The starting design was a nanobody that sat against a helical patch of its target, a helix-turn-helix transcriptional regulator from Bdellovibrionota, mainly through CDR2, with help from CDR1 and CDR3.

The target sequence, possibly one domain of the protein: MSKIKLQDILKVELKVRKLTLNSLAKECSIPPSVLHGWLHGTLPSAKNLHHVKTLSEHLEISIDKLLFGGRASEQQKLILFQSTFTDGKAQYKVTVEKIN

The starting nanobody: DVQLVESGGGSVQAGGSLRLSCAASGKTEDIFLIGWFRQAPGKEREGVAAGIWGVDLAYYADSVKGRFTVSLDNAENTVYLQMNSLKPEDTALYYCAAADSDPAGIFSAGEYDYWGQGTQVTVSS

Co-folded model of the target and the binder:
Amino acid sequence: MSKIKLQDILKVELKVRKLTLNSLAKECSIPPSVLHGWLHGTLPSAKNLHHVKTLSEHLEISIDKLLFGGRASEQQKLILFQSTFTDGKAQYKVTVEKIN
Amino acid sequence: DVQLVESGGGSVQAGGSLRLSCAASGKTEDIFLIGWFRQAPGKEREGVAAGIWGVDLAYYADSVKGRFTVSLDNAENTVYLQMNSLKPEDTALYYCAAADSDPAGIFSAGEYDYWGQGTQVTVSS
Repeated sequence: MSKIKLQDILKVELKVRKLTLNSLAKECSIPPSVLHGWLHGTLPSAKNLHHVKTLSEHLEISIDKLLFGGRASEQQKLILFQSTFTDGKAQYKVTVEKIN
Repeated sequence: DVQLVESGGGSVQAGGSLRLSCAASGKTEDIFLIGWFRQAPGKEREGVAAGIWGVDLAYYADSVKGRFTVSLDNAENTVYLQMNSLKPEDTALYYCAAADSDPAGIFSAGEYDYWGQGTQVTVSS
């Protein structure tokens, strides 16, 4: 079974956003007791699983990432060139990547 | 213990790109955070980018946001730092570092337990 990443992500997100548990709970409209449990290793339950979706939307972190860390075998991006140009009307960004 | 080996440093002109690699070996399952720090001559070491081990999520210092990207290859236990639109002020010795516990700040270098040897990045005008 995969280990759940929710606790670790919450710890880091609170630090990065400079939020307390209570302020994050208020921003998300999630009961503080639910977040407190998750922050201390309690797993989501059927009764509070809908709050995982709410948290995902608020933090802009997919449910796959929140629970499982996401797809960690993403292809290596090699950016060969990147530049920004303008034609006087619009700005353009050119990126050349090696995908495979 | 965890061993970290950086590679990919070098010299490039301003506006150019480089990609750094950090290969992790040993007890990598103990890693909580992994990140990149840099130190320019006469300056204190500063955090550049960091992520949670095994999570496709990364955090950046304001000075590099939009230019640098961290990615993780779990199959190879390797973390990459893609550095684009490089500036002379990015010139520094770049270190990969890992923490096996939850530090008070994600860029608190003193709370990172394992360090690589560093790789030099030089950006000329």

None of these binders was ever made or assayed, so every structure and binding effect here is a prediction. Numbering runs sequentially along each chain, not by an antibody scheme.

The binder's F32 and I52 rested on target D8 and V12. Further along CDR2, V55 lay against target K5, I9 and G69, D56 paired with target K65, L57 touched target I61, and Y59 hydrogen-bonded to target E13. From CDR3, D102 formed a salt bridge with target K15. Each mutant was made from the best design so far, the parent, and compared with it.

With F32H+G54Y+D102W, the modelled interface deteriorated sharply, and no reliable pose emerged. The mutant put a more polar ring beside target V12, added bulk near target K5 and G69, and removed the acid facing target K15. Any of these could have been responsible, and the starting design remained the parent.

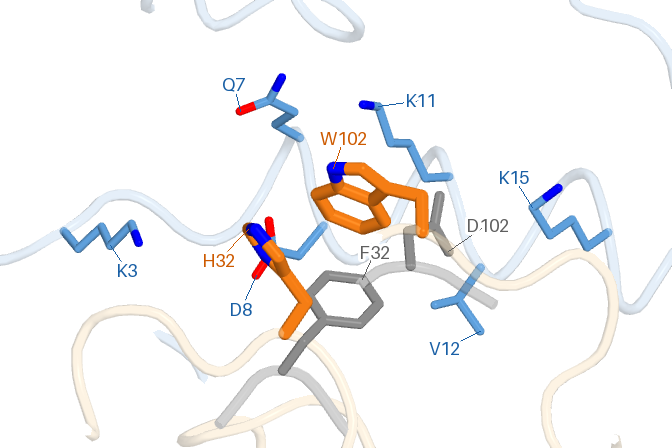
Binder mutations D102W and F32H near target D8, K11, V12 and K15, with old side chains gray, new ones orange and target residues blue. Throughout, dashed lines are the polar contacts of just the one model drawn; the text counts only contacts that most of the models share.

V55T+L57F+A104S improved the modelled interface and became the parent. Where L57 had reached only target I61, the phenylalanine lay among I9, E13, I61, K65 and G69, suggesting that a broad ring filled this site better. T55 kept target K5 and G69 but let go of I9, while S104, like the alanine, only grazed target K15. The pose shifted: the backbone of binder P103 gained a hydrogen bond to K15, D56 lost its hydrogen bond and packing with target K65, and I52 left target D8. The ring was a plausible contributor, but its effect was not isolated.

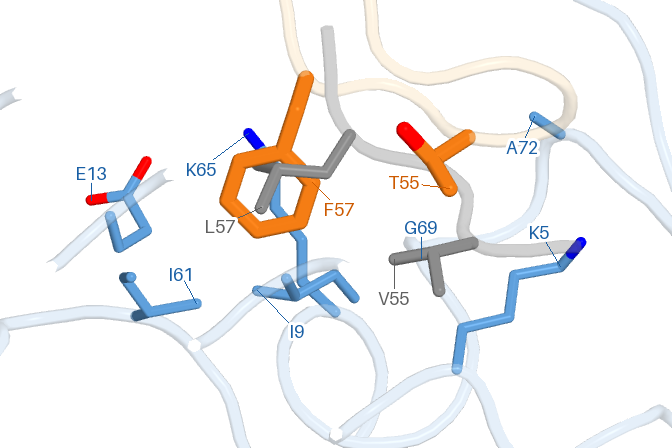
L57F and V55T, with target K5, I9, E13, I61, K65 and G69.

G54L left the modelled interface essentially unchanged. The glycine had brushed target K5 and S73, and the leucine merely brushed K5, while binder F57 lost touch with target G69. There seemed to be room for a side chain here, but little for a hydrophobic one to gain. The parent was kept.

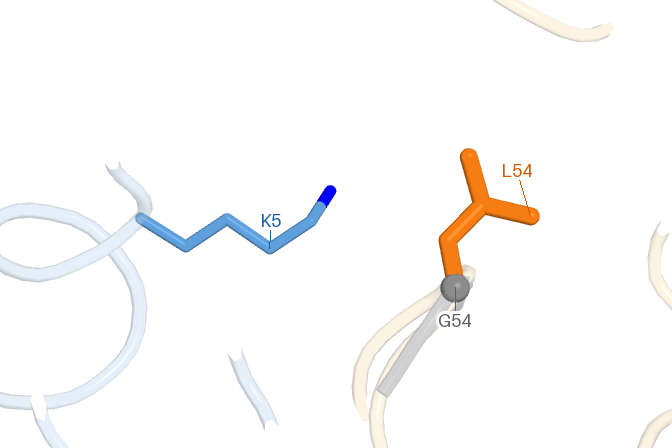
G54L beside target K5.

F32D+G54E+T55M brought a steep deterioration of the modelled interface and left no dependable pose. Aspartate replaced the ring that had covered target D8 and V12, which could have set like charges together and sacrificed hydrophobic contact. Two longer CDR2 side chains arrived near target K5 as well, so the cause was unclear. The mutant was discarded.

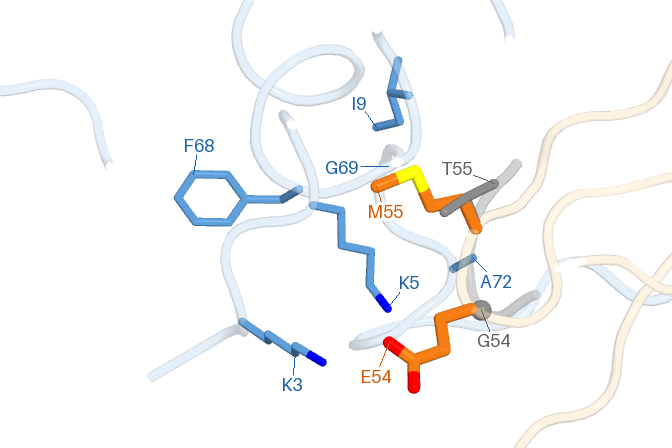
T55M and G54E laid onto the parent's pose, near target K5, I9, F68 and G69.

Under D102W alone, the modelled interface again deteriorated severely, with no trustworthy pose, and the mutation was dropped. The aspartate had formed a salt bridge with target K15. A bulky, neutral indole could not replace that pairing and may also have crowded the site.

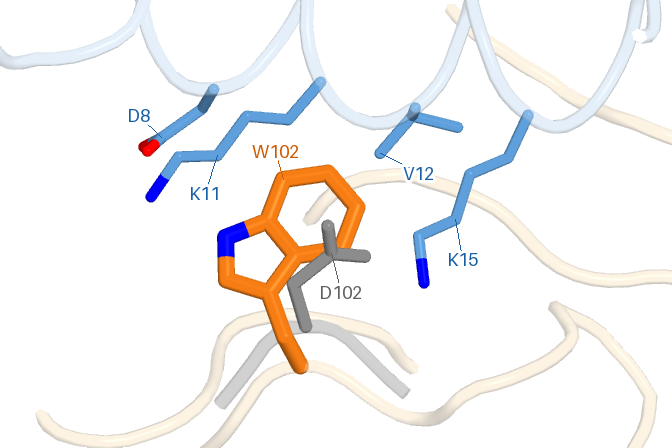
D102W, with target D8, K11, V12 and K15.

The modelled interface also deteriorated with D102N, though less drastically. Asparagine is nearly the size of aspartate but has no charge. In a shifted pose it still touched target K15 and made a backbone hydrogen bond to it, but the salt bridge was gone. This suggested that the charge itself mattered, and D102 stayed.

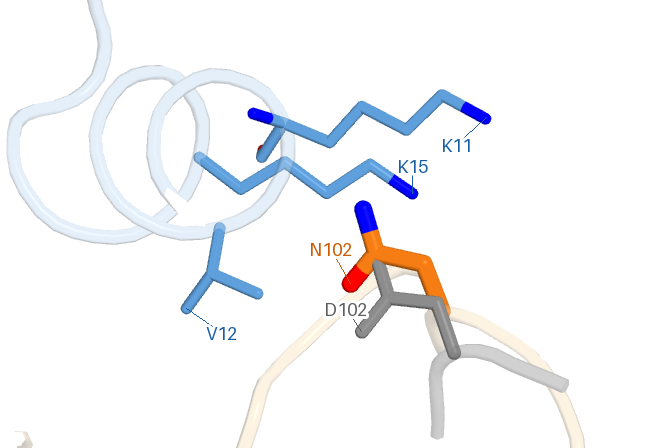
D102N near target K11, V12 and K15.

T55L made the modelled interface deteriorate greatly. Leucine kept the threonine's contacts with target K5 and G69 and added I9, and binder I106 gained target V16. However, the pose moved and binder F57 lost target E13. The larger side chain may have displaced the loop, although the contacts alone did not explain so large a loss. T55 was retained.

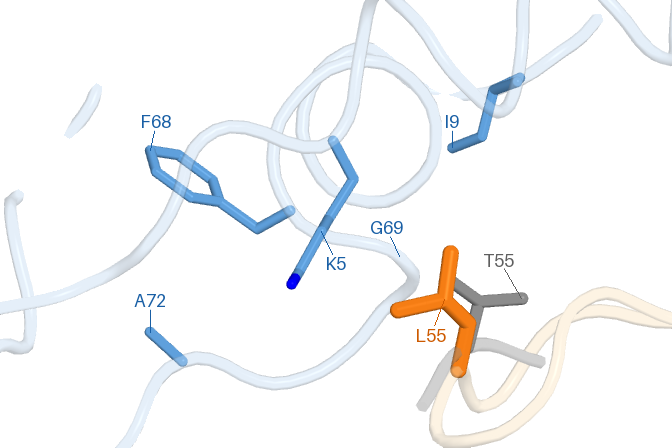
T55L among target K5, I9, F68 and G69.

With P103V, the modelled interface improved, giving a new parent. The proline's backbone had hydrogen-bonded to target K15, whereas the valine only skimmed that residue in a shifted pose. The contacts therefore did not account for the gain. Removing proline's constraint may have let CDR3 settle more comfortably.

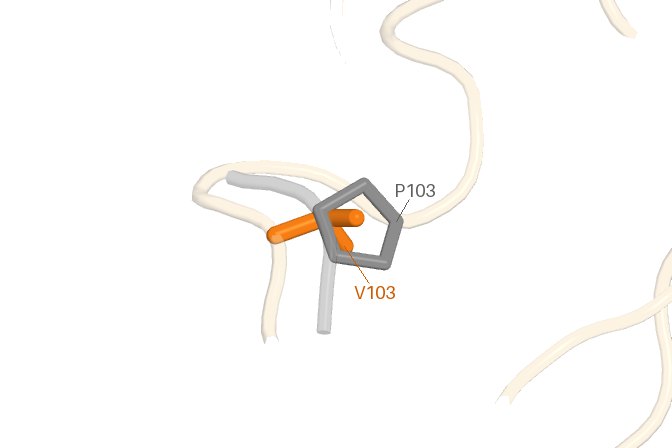
P103V, with no target residue close enough to be drawn.

T55F+F57I caused the modelled interface to deteriorate badly, and no convincing pose was found. In effect, the aromatic ring moved from the broad site around target I9, I61 and K65 to the position beside K5 and G69, where leucine had already fared poorly. Crowding at 55, poorer filling at 57, or both could have been the reason. Neither mutation was kept.

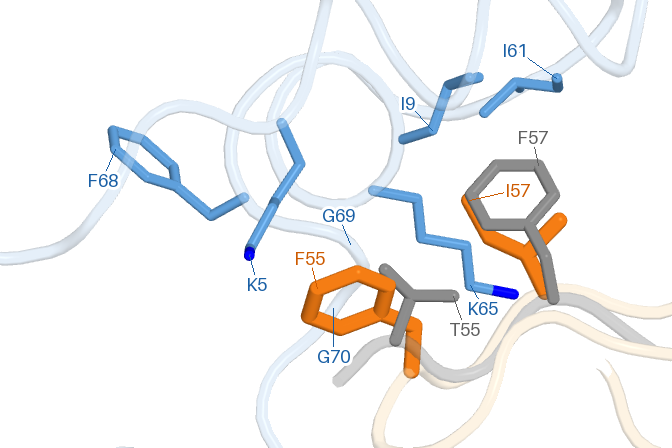
F57I and T55F, with target K5, I9, I61, K65 and G69.

The modelled interface deteriorated heavily with T55Y+F57L+A58G too, and the binder could not be placed reliably. Again a ring faced target K5 and G69 while an aliphatic side chain replaced F57. A58 had made no lasting target contact, but glycine there might have loosened CDR2. The parent stood.

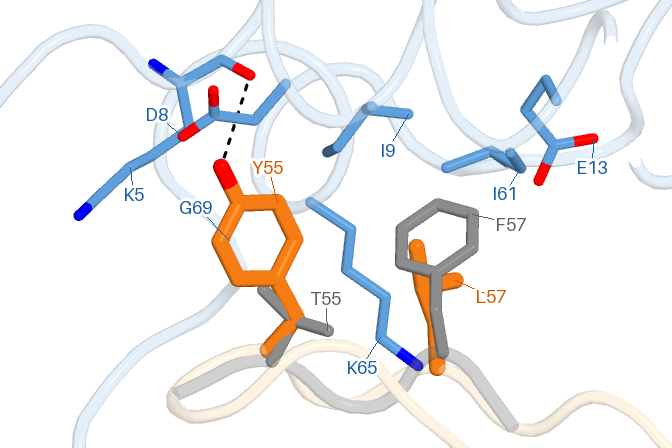
F57L and T55Y, with target K5, I9, E13, I61, K65 and G69.

G54D+A99V improved the modelled interface and was carried forward. In this parent G54 had no steady partner, but the aspartate lay against target R71 and formed a salt bridge with it. Binder I52 also regained target D8, and D102 came against target K11. Position 99 made no persistent target contact before or after. The new charge pair was the likelier explanation, though an indirect effect of V99 on CDR3 could not be excluded.

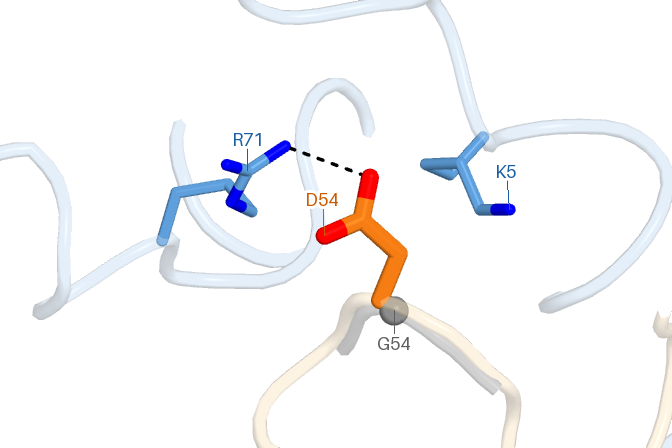
G54D, with target K5 and R71.

After I52L+T55V+I106H, the modelled interface deteriorated drastically, with no credible pose. I52 had covered target D8, I9 and V12, and leucine's different branching may have fitted them less well. Valine removed the hydroxyl beside target K5 and G69, though the starting design had accommodated it, and histidine brought polarity to a position that had lightly touched target V12 and V16. The effects could not be separated, and all were set aside.

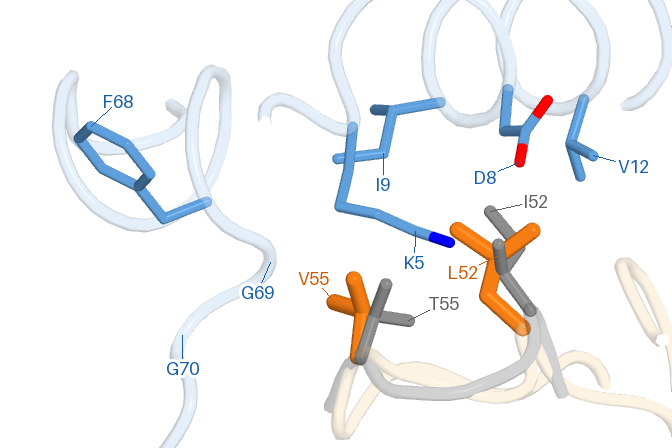
I52L and T55V laid onto the parent's pose, near target K5, D8, I9, V12 and G69.

W53R+F57R+D102S likewise produced a large deterioration of the modelled interface and no reliable pose. W53 had made a backbone hydrogen bond to target K5, and F57 had sat next to target K65, so both arginines brought positive charge toward lysines. Serine also removed the acid that paired with target K15. Poor charge matching was a reasonable inference, as was the loss of the ring at 57. The parent was retained.

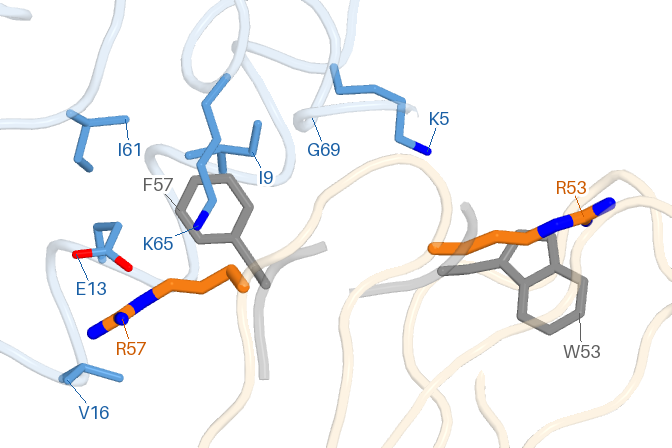
F57R and W53R laid onto the parent's pose, near target K5, I9, E13, I61 and K65.

E29D made no appreciable difference to the modelled interface and was not adopted. This CDR1 position had no steady contact with the target as either acid, so shortening it presumably had little to disturb.

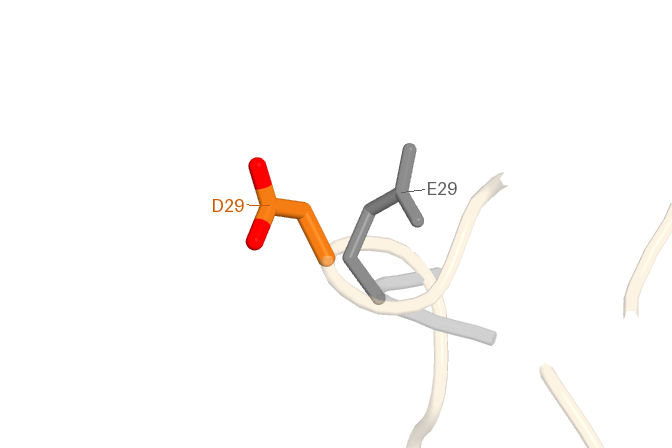
E29D, with no target residue near enough to be shown.

With F32M+F57Y+V103M, the modelled interface deteriorated. Tyrosine preserved the contacts of F57 and added a hydrogen bond to the backbone of target K65. But M32 held only target D8, where the ring had also covered K11 and V12, and M103 lacked the backbone hydrogen bond to target K15 that V103 made in this parent. Binder D102 switched its salt bridge from K15 to K11, and I52 left D8, while L33 and I106 picked up target V12 and V16, respectively. The losses apparently outweighed the gains, so the parent stayed, and tyrosine's own effect remained unknown.

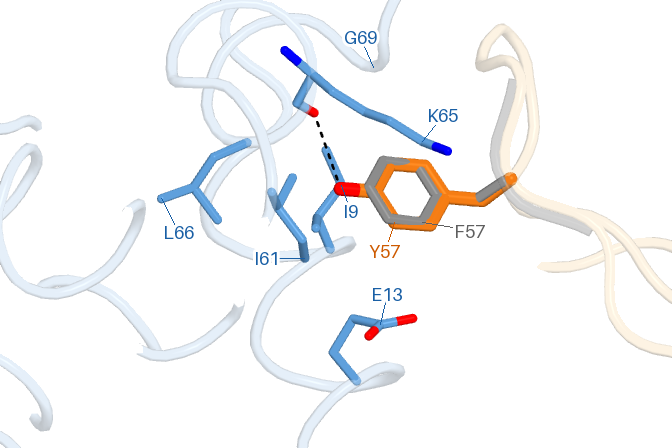
F57Y, with target I9, E13, I61, K65 and G69.

D54G+F57L+V103I made the modelled interface deteriorate and was rejected. Glycine gave up the salt bridge to target R71 for glancing contacts, leucine reached only target I9 and I61, and isoleucine lost the backbone hydrogen bond to target K15. The pose shifted, and binder I52 slipped off target D8. This fitted useful roles for D54 and F57 without isolating either.

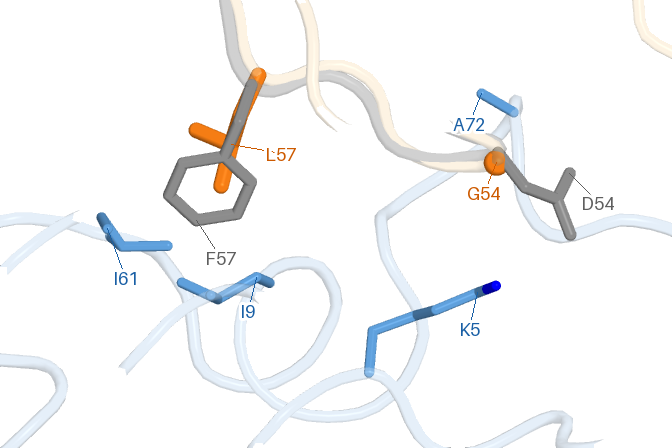
F57L and D54G, with the parent laid onto the new pose, near target K5, I9, I61 and A72.

The best design overall carried G54D+V55T+L57F+A99V+P103V+A104S. Its modelled interface was much improved over the start, although the pose was predicted with only moderate confidence.

Its sequence: DVQLVESGGGSVQAGGSLRLSCAASGKTEDIFLIGWFRQAPGKEREGVAAGIWDTDFAYYADSVKGRFTVSLDNAENTVYLQMNSLKPEDTALYYCAAVDSDVSGIFSAGEYDYWGQGTQVTVSS

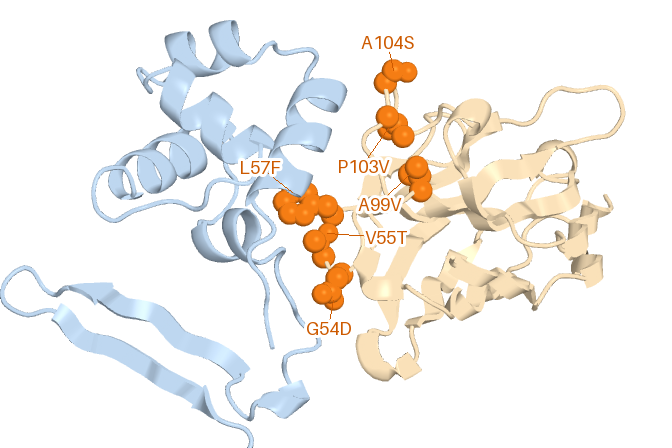
The whole final complex, with the target pale blue, the binder pale orange and side chains that differ from the start as orange spheres.

For this target, the predictions favored a hydrophobic centre flanked by acids. In the centre, binder F32 and I52 covered the helix around target D8 and V12, an aromatic ring at 57 lay among target I9, I61 and K65, and Y59 rested on target V12 and V16 while hydrogen-bonding to E13. At the edges, aspartate at 102 paired with target K15, a preference backed by single mutations, and aspartate at 54 paired with target R71, with less direct support. The models also favored a small residue such as threonine at 55, close to where the backbone of D56 bonded to target G69, and valine over proline at 103. They argued against bulk at 55 and against losing the charge at 102. More tentatively, since these mutations came only in combinations, they disfavored replacing F32 or I52, giving up the ring at 57, and pointing arginines at this lysine-rich surface.